Designing a nanobody against ribonuclease VapC

The target is an archaeal ribonuclease, VapC.

Target sequence: MAELLDTSVVIELFKGNQKVLVQLSEDAEYALPSIVLFELLCGNLKPRQRLALEKMPVLDFDRTSAEIAGEIFRDLMSKGLRPPTKDLLIASTAIAHNATLYTCDADFERFKEYGLRVKVLER

Starting nanobody, numbered sequentially along the chain: QLQLVESGGGLVQAGGSMRLSCAASGSISKYDFGWHRQAPGKQRELVAAILGDTTYYDDSVKGRFTISRDNTKNTVYLQMNSLKVEDTAVYYCARIVVLALSGNYWGQGTQVTVSS

Structure prediction before any mutation:
């Protein structure tokens, strides 16, 4: 079972935030949604941060992810609850891969009704 | 939980060499490791890391220090050459989370003292 890290968690790890670090299991295998990798690569990364990202496994926003994202989008729009696009894509990737998403952003809890398993970390 | 014990420190003159060892209680092949050091009154800092087949070195030690591992002996090494007084510190070995380049568990470390 894969454990996925949201951008907010990766940023705190880059900052050396020990409170976030101790909430991660040493024995779990962590990966990044491809959308999270994209967001991080858009930033101005230090050489050590780029090296660390290159070693991380990545779970792609694949066809199944896209189908799930489309269904969730349509349901939320019918309720007037337009989600941020990046959050939808990240959540849908986690759902499609049957992975737990770790995030510092409690807004992801809105996707639990669509099958997202999420752990909100304290920063 | 993988137990790690540092050894190999001691007193050495500037310009000298020393090899530190990090002996593990079990297989190390699936884990990433780092050597950290802490000088008196300073924060612990990452010196070198081994991430699968890739290595990382802090700029202050690049070209002088080499991290390696021997999976058959379950041991991680830090070869330190051209030692400087500024390298004086307690050195720690730890399993690391790749993105943080740090670990959660720290042993007693091994003291390295470089005299002028």
């Amino acid at each position: 079972m894969a454990e996925l890290l949201d951008t907010s968690v990766v940023i705190e790890l880059f900052k050396g935030n020990q409170k976030v670090l101790v909430q991660l299991s040493e024995d779990a295998e962590y990966a990044l949604p491809s959308i999270v990798l994209f967001e991080l690569l858009c930033g101005n990364l230090k050489p050590r941060q780029r090296l660390a990202l290159e070693k991380m496994p990545v779970l792609d926003f694949d066809r199944t992810s896209a189908e799930i994202a489309g269904e969730i989008f349509r349901d939320l729009m019918s309720k007037g609850l337009r989600p941020p696009t990046k959050d939808l894509l990240i959540a849908s990737t986690a759902i499609a891969h049957n992975a737990t998403l770790y995030t510092c952003d409690a807004d992801f809890e809105r996707f639990k009704e669509y099958g997202l398993r999420v752990k909100v970390l304290e920063r | 939980q993988l137990q790690l014990v540092e050894s190999g420190g001691g007193l050495v003159q500037a310009g000298g060499s020393m090899r530190l060892s990090c002996a593990a209680s079990g297989s190390i092949s699936k884990y990433d490791f780092g050597w950290h050091r802490q000088a008196p009154g300073k924060q612990r800092e990452l010196v070198a890391a081994i991430l699968g087949d890739t290595t990382y070195y802090d700029d202050s030690v690049k070209g002088r220090f080499t991290i390696s591992r021997d999976n058959t002996k379950n041991t991680v090494y830090l070869q330190m050459n051209s030692l400087k007084v500024e390298d004086t510190a307690v050195y720690y070995c730890a399993r690391i989370v790749v993105l943080a380049l740090s670990g959660n568990y720290w042993g007693q470390g091994t003291q390295v003292t470089v005299s002028s």

Every structure and binding outcome here is a computer prediction, with designs ranked by how a model scores the interface rather than by experiment.

1. The first mutant is L51F/L99D. In the starting nanobody, our initial template, CDR2 residue L51 rests on target L51 and K55, with a backbone hydrogen bond to the latter. L99 in CDR3 nestles among target V10, L13, F14, A52 and M56. The mutant is inferior by the score, and the model cannot place it reliably. Putting a charge into a hydrophobic patch is a likely cause, although the two replacements are not tested separately.

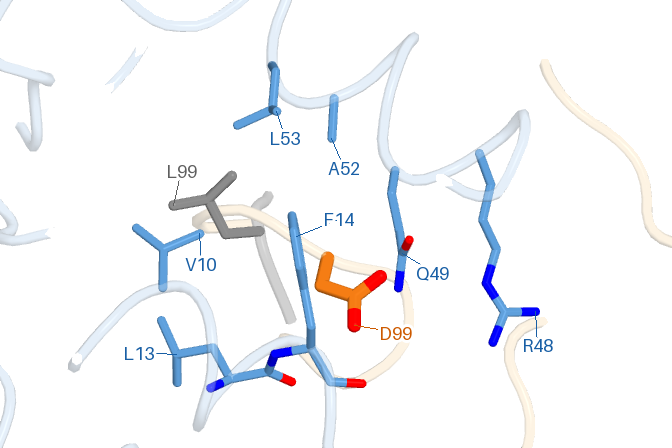
L99D near target V10, L13, F14 and A52, with the old side chain in gray, the new one in orange and target residues in blue. In every panel, a dashed line is a polar contact in that particular model; only those that persist from model to model count as bonds in the text.

2. Y56N/S102Y changes a CDR2 tyrosine lying against target R48 and L51, and a CDR3 serine that grazes target Q18 and L21. By the score, this pair is inferior to the template. No dependable binding mode emerges. Asparagine may be too small to replace the ring's packing, or the new tyrosine may crowd its surroundings.

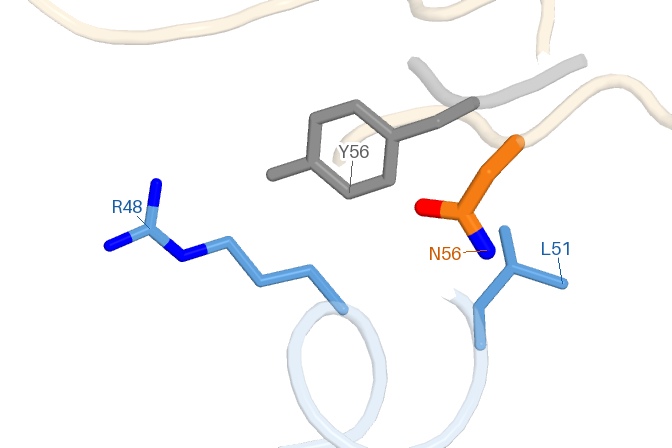
Y56N beside target R48 and L51.

3. N104I replaces a CDR3 asparagine that sits against target L21 and V22. The result is inferior, and its placement on the target is uncertain. Isoleucine looks a natural partner for two hydrophobic neighbors, so the loss suggests that asparagine's polar amide or its backbone preferences matter here.

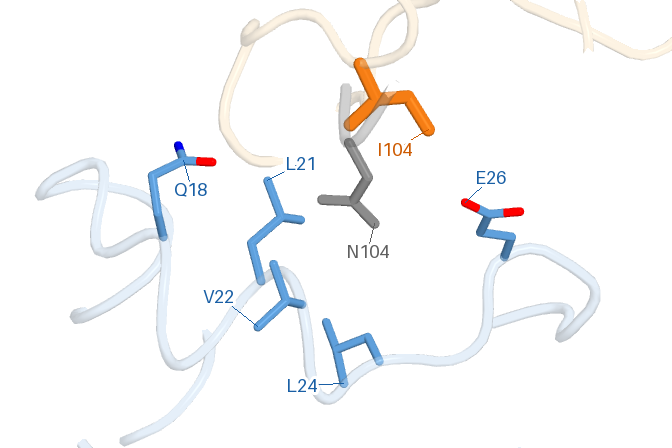
N104I with target L21, V22, L24 and E26.

4. L51I moves the branch point of the CDR2 leucine that touches target L51 and K55 and hydrogen bonds to K55 through the backbone. The score is essentially unchanged, and the template keeps leucine. Isoleucine retains both packing partners but loses the hydrogen bond, which hints that this bond is dispensable here.

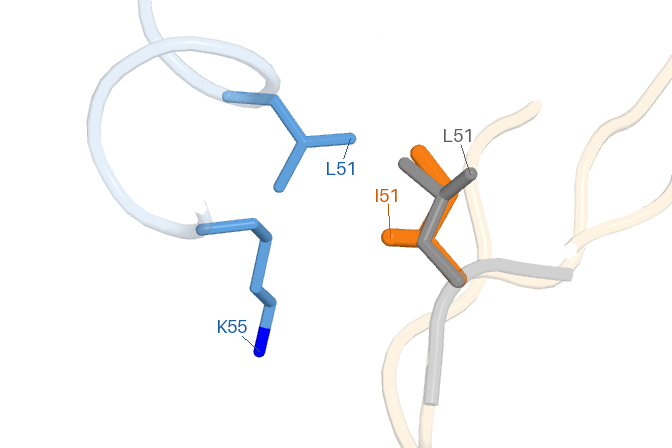
Nanobody replacement L51I against target L51 and K55.

5. V97M lengthens a CDR3 side chain that leans on target L21. This mutant is far superior by the score and becomes the template. Methionine keeps target L21 and also reaches L24. Elsewhere, nanobody V98 picks up target K55 as T54 lets it go, and N104 gains a hydrogen bond to the backbone of target L21. The longer, flexible side chain probably fills hydrophobic space beyond valine's reach.

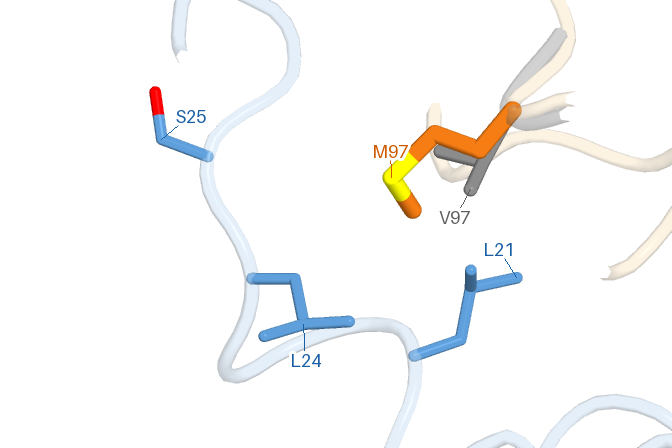
V97M with target L21, L24 and S25.

6. V98D/A100S makes two CDR3 positions more polar. V98 contacts target A52, K55 and M56, while A100 tucks against target L13 and L21. The score rates the mutant far inferior to the new template, and there is no convincing docked arrangement. Aspartate could in principle pair with target K55, but the cost of stripping water from the new polar groups may outweigh that attraction.

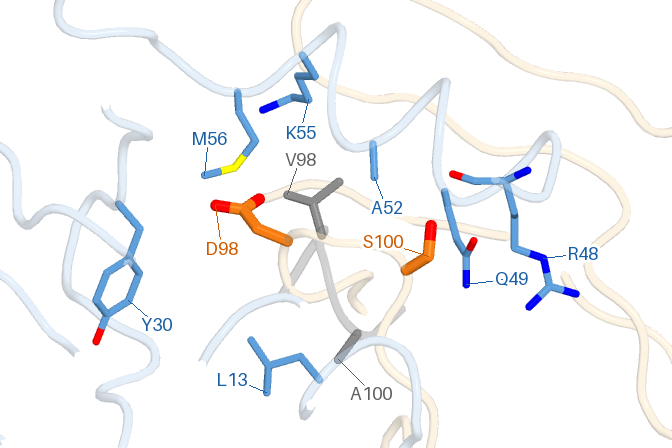
V98D/A100S with target L13, A52, K55 and M56.

7. In R95K/G103N, both replacements fall in CDR3. R95 lies against target E26, hydrogen bonds to its backbone and forms a salt bridge with target D27, while G103 only brushes target Q18 and L21. The pair proves far inferior. K95 keeps the packing and salt bridge but loses the hydrogen bond, and N103 makes only glancing contacts. Nanobody M97 gains target L13, but L99 loses target F14 and N104 loses its bond to target L21. Either replacement could be shifting the loop.

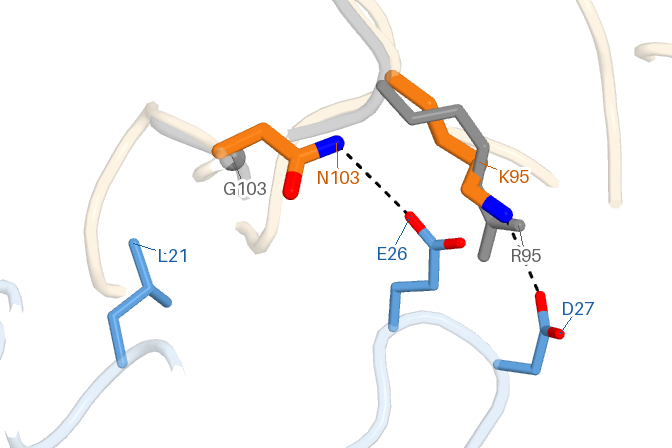
R95K/G103N near target L21, E26 and D27.

8. A100S now appears alone, adding a hydroxyl to the CDR3 alanine that meets target L13 and L21. It is far inferior by the score. Serine merely skims target L13, Q18 and L21, and nanobody L51 loses its backbone bond to target K55. A methyl group apparently suits the two leucines much better than a polar group does. This replacement could account for mutant 6, leaving the effect of V98D unresolved.

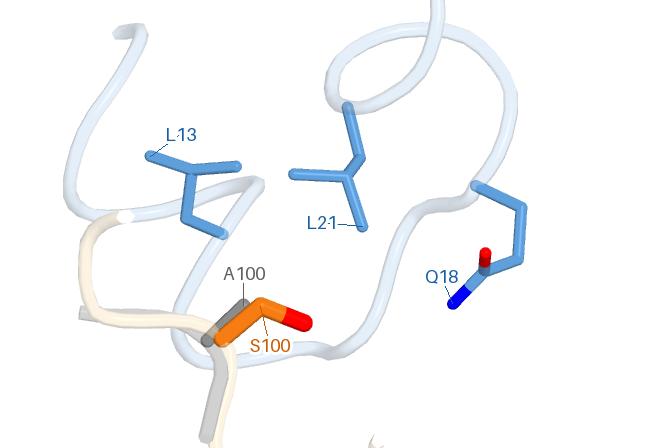
A100S beside target L13, Q18 and L21.

9. L99Y puts an aromatic ring in place of the CDR3 leucine surrounded by target V10, L13, F14, A52 and M56. The mutant comes out about level with the template, so leucine stays. Tyrosine keeps target L13 and M56 and trades the rest for L5, L21, L24 and Y30. Other contacts shuffle too: nanobody G103 and N104 gain hydrogen bonds, while L51 loses one and M97 and V98 each give up some packing. Gains and losses seem to cancel.

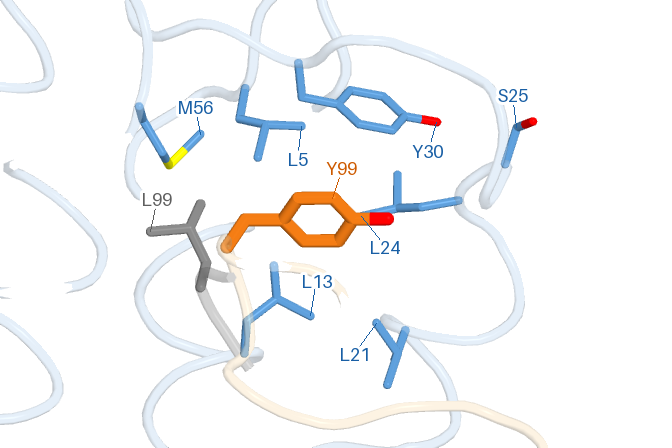
L99Y among target L5, L13, L21, L24, Y30 and M56.

10. G103L adds a side chain to the CDR3 glycine at the fringe of target Q18 and L21. By the score it is far inferior, and the model finds no trustworthy fit. Glycine's faint contacts do not explain this, but the loop may need its small size or its unusual backbone freedom.

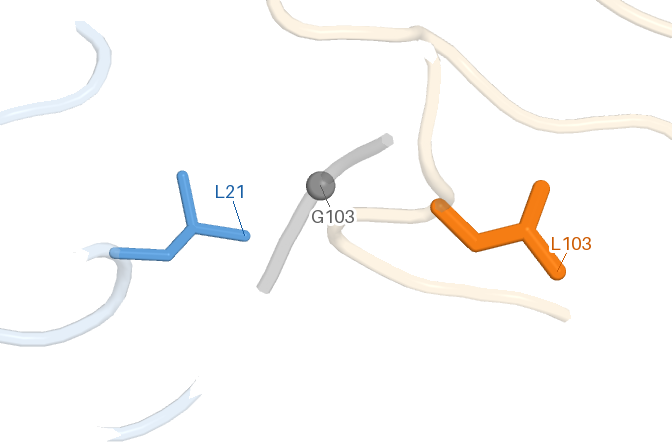
G103L next to target L21.

11. M97F/N104D alters two CDR3 residues. M97 rests on target L21 and L24, while N104 touches target L21 and V22 and hydrogen bonds to the L21 backbone. This mutant is far inferior to the template. Phenylalanine spreads across target L5, L13, L21, L24 and Y30, and nanobody Y105 gains a hydrogen bond to target E26. However, D104 loses asparagine's contacts and brings a negative charge close to that same glutamate. Repulsion plausibly outweighs the extra packing, though phenylalanine may share the blame.

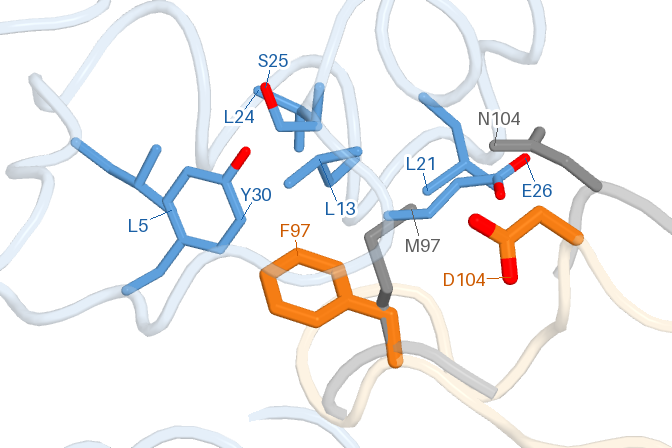
M97F/N104D with target L13, L21, L24, E26 and Y30.

12. S102F enlarges the CDR3 serine that lightly touches target Q18 and L21. The outcome is a far inferior score, with no reliable placement. Together with the tyrosine in mutant 2, this suggests that the loop accommodates a large ring poorly here. A residue with little contact does not necessarily have room to grow.

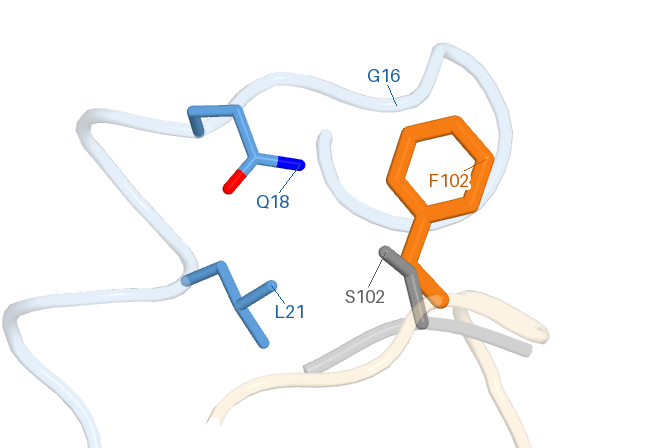
S102F near target G16, Q18 and L21.

13. T54W swaps a CDR2 threonine, which contacts target L51 in the template, for tryptophan. The score marks it as inferior. The much larger side chain finds no additional partner, and nanobody L51 loses its backbone bond to target K55. Since mutant 4 loses that bond at no clear cost, awkward bulk may be the better explanation.

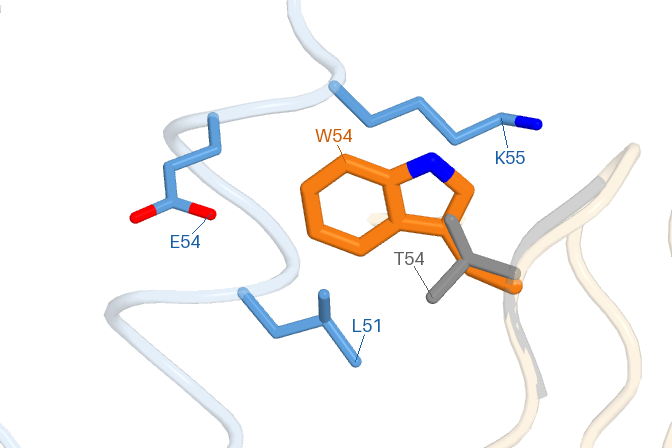
T54W with target L51, E54 and K55.

14. Y56R replaces the CDR2 ring that lies on target R48 and L51. It is far inferior to the template, and the model cannot settle on a complex. Arginine would bring a positive charge near target R48. Losing the ring's flat packing surface is another possible cause, one that would also fit the asparagine in mutant 2.

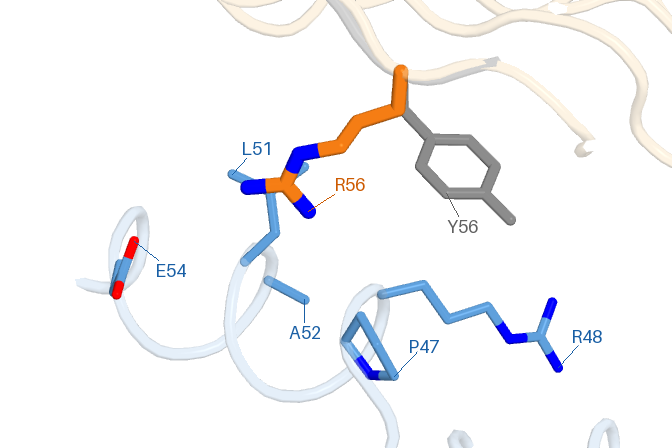
Y56R laid onto the template's pose, near target R48, L51 and E54.

15. Y31H/R95N pairs replacements in CDR1 and CDR3. Y31 just reaches target D27, while R95 has a salt bridge to D27, plus packing and a hydrogen bond with target E26. The mutant is superior by the score, and both replacements enter the template. H31 grazes target E26 and D27, and N95 keeps only the E26 packing. Nanobody M97 gains target S25 and N104 bonds to the backbone of target L24, although A100 loses target L21. Smaller side chains may let CDR3 settle more favorably, but neither replacement can be credited alone.

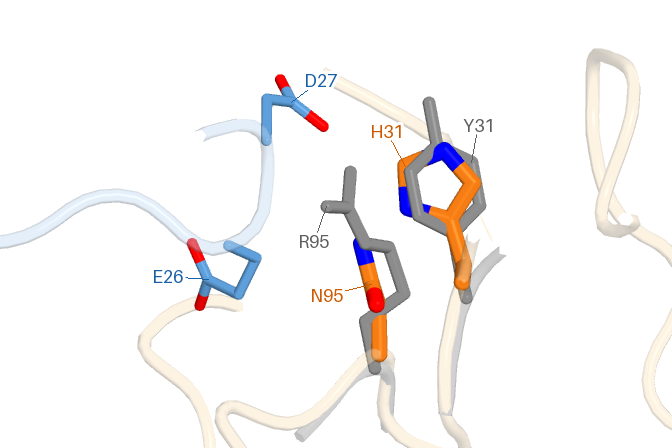
Y31H/R95N beside target E26 and D27.

16. H31T/V98Q changes the CDR1 histidine at the edge of target E26 and D27, and the CDR3 valine now resting on target A52. Against the updated template, it is far inferior. Its binding geometry is uncertain. A long polar glutamine may suit valine's small hydrophobic site poorly, though threonine could also contribute.

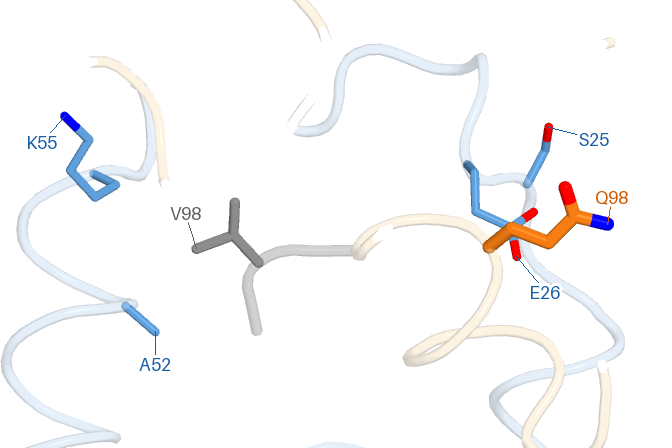
V98Q laid onto the template's pose, with target S25, E26, A52 and K55.

17. L101W enlarges a CDR3 leucine whose packing partner is target R48. By the score this mutant is superior, and it takes over as the template. Tryptophan covers target R48, L51 and A52 and hydrogen bonds to the R48 backbone, while nanobody A100 regains target L21. The indole probably helps by offering this helical surface both a broad face and a hydrogen bond donor.

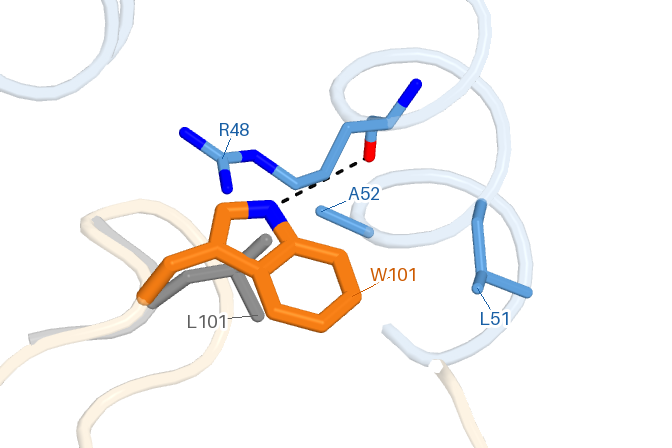
L101W against target R48, L51 and A52.

18. N95R/N104P restores arginine and introduces proline in CDR3. N95 touches target E26, while N104 contacts target L21 and V22 and makes backbone hydrogen bonds with target L21, L24 and E26. The combination is inferior to the template. Arginine forms salt bridges with target E26 and D27 and bonds to the E26 backbone. Proline keeps the packing but none of the hydrogen bonds, and nanobody M97 loses contact with target E26. Proline has no hydrogen to donate, and the salt bridges apparently fail to compensate.

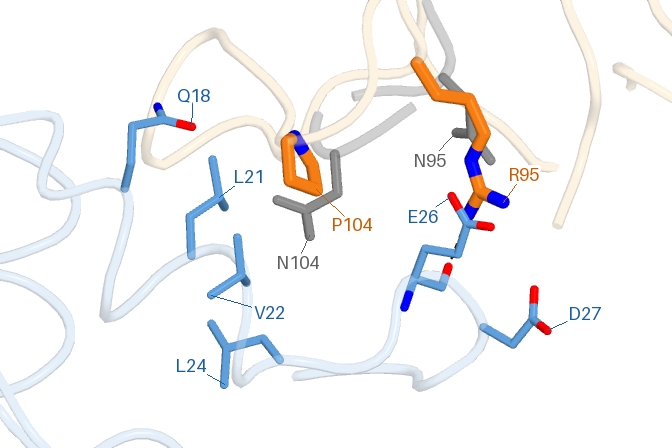
N95R/N104P with target L21, V22, L24, E26 and D27.

19. G103R puts a long, positive side chain on the CDR3 glycine, which now skims target L21 and E26. The score is far inferior, and no credible complex is predicted despite the nearby glutamate. Asparagine, leucine and arginine at this position all appear in far inferior mutants, pointing to a constraint of space or backbone shape.

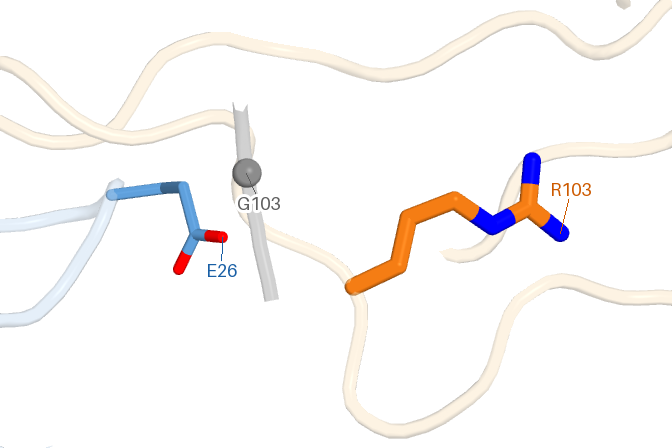
G103R laid onto the template's pose, beside target E26.

The best design overall is mutant 17, which carries Y31H/R95N/V97M/L101W. It is far superior to the start by the score, and its interface is predicted with confidence.

Final sequence: QLQLVESGGGLVQAGGSMRLSCAASGSISKHDFGWHRQAPGKQRELVAAILGDTTYYDDSVKGRFTISRDNTKNTVYLQMNSLKVEDTAVYYCANIMVLAWSGNYWGQGTQVTVSS

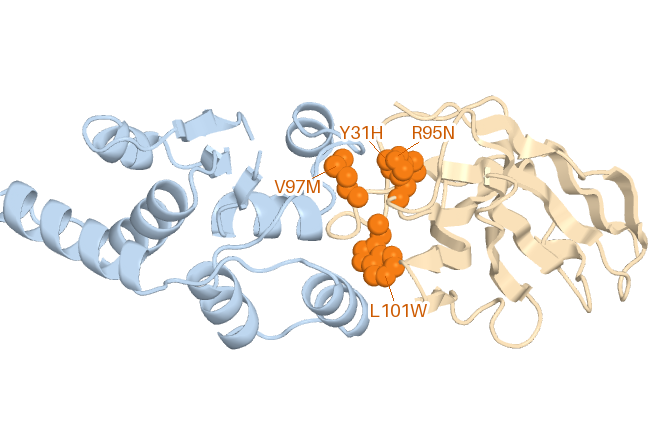
The final complex, with VapC in pale blue, the nanobody in pale orange and the side chains that differ from the start as orange spheres.

Against VapC, the predictions favor a CDR3 that presents a hydrophobic stretch to the target's helices. That means methionine at 97 reaching target L21 and L24, valine at 98 on A52 and M56, and alanine at 100 against L13 and L21. Leucine at 99 fills the patch around target L13 and F14, with tyrosine a comparable alternative. Tryptophan at 101 adds both packing and a hydrogen bond at target R48.

Around that core, the favored nanobody keeps N104 to hydrogen bond with the target backbone, with N95 and Y105 resting on target E26. Asparagine at 95 is supported only in combination with other replacements, but a salt bridge there appears unnecessary. In CDR2, the predictions favor Y56 against target R48 and L51, and leucine or isoleucine at 51. They argue against added polarity in the hydrophobic stretch, most clearly at 100, against bulky rings at 54 and 102, and against replacing G103 or N104.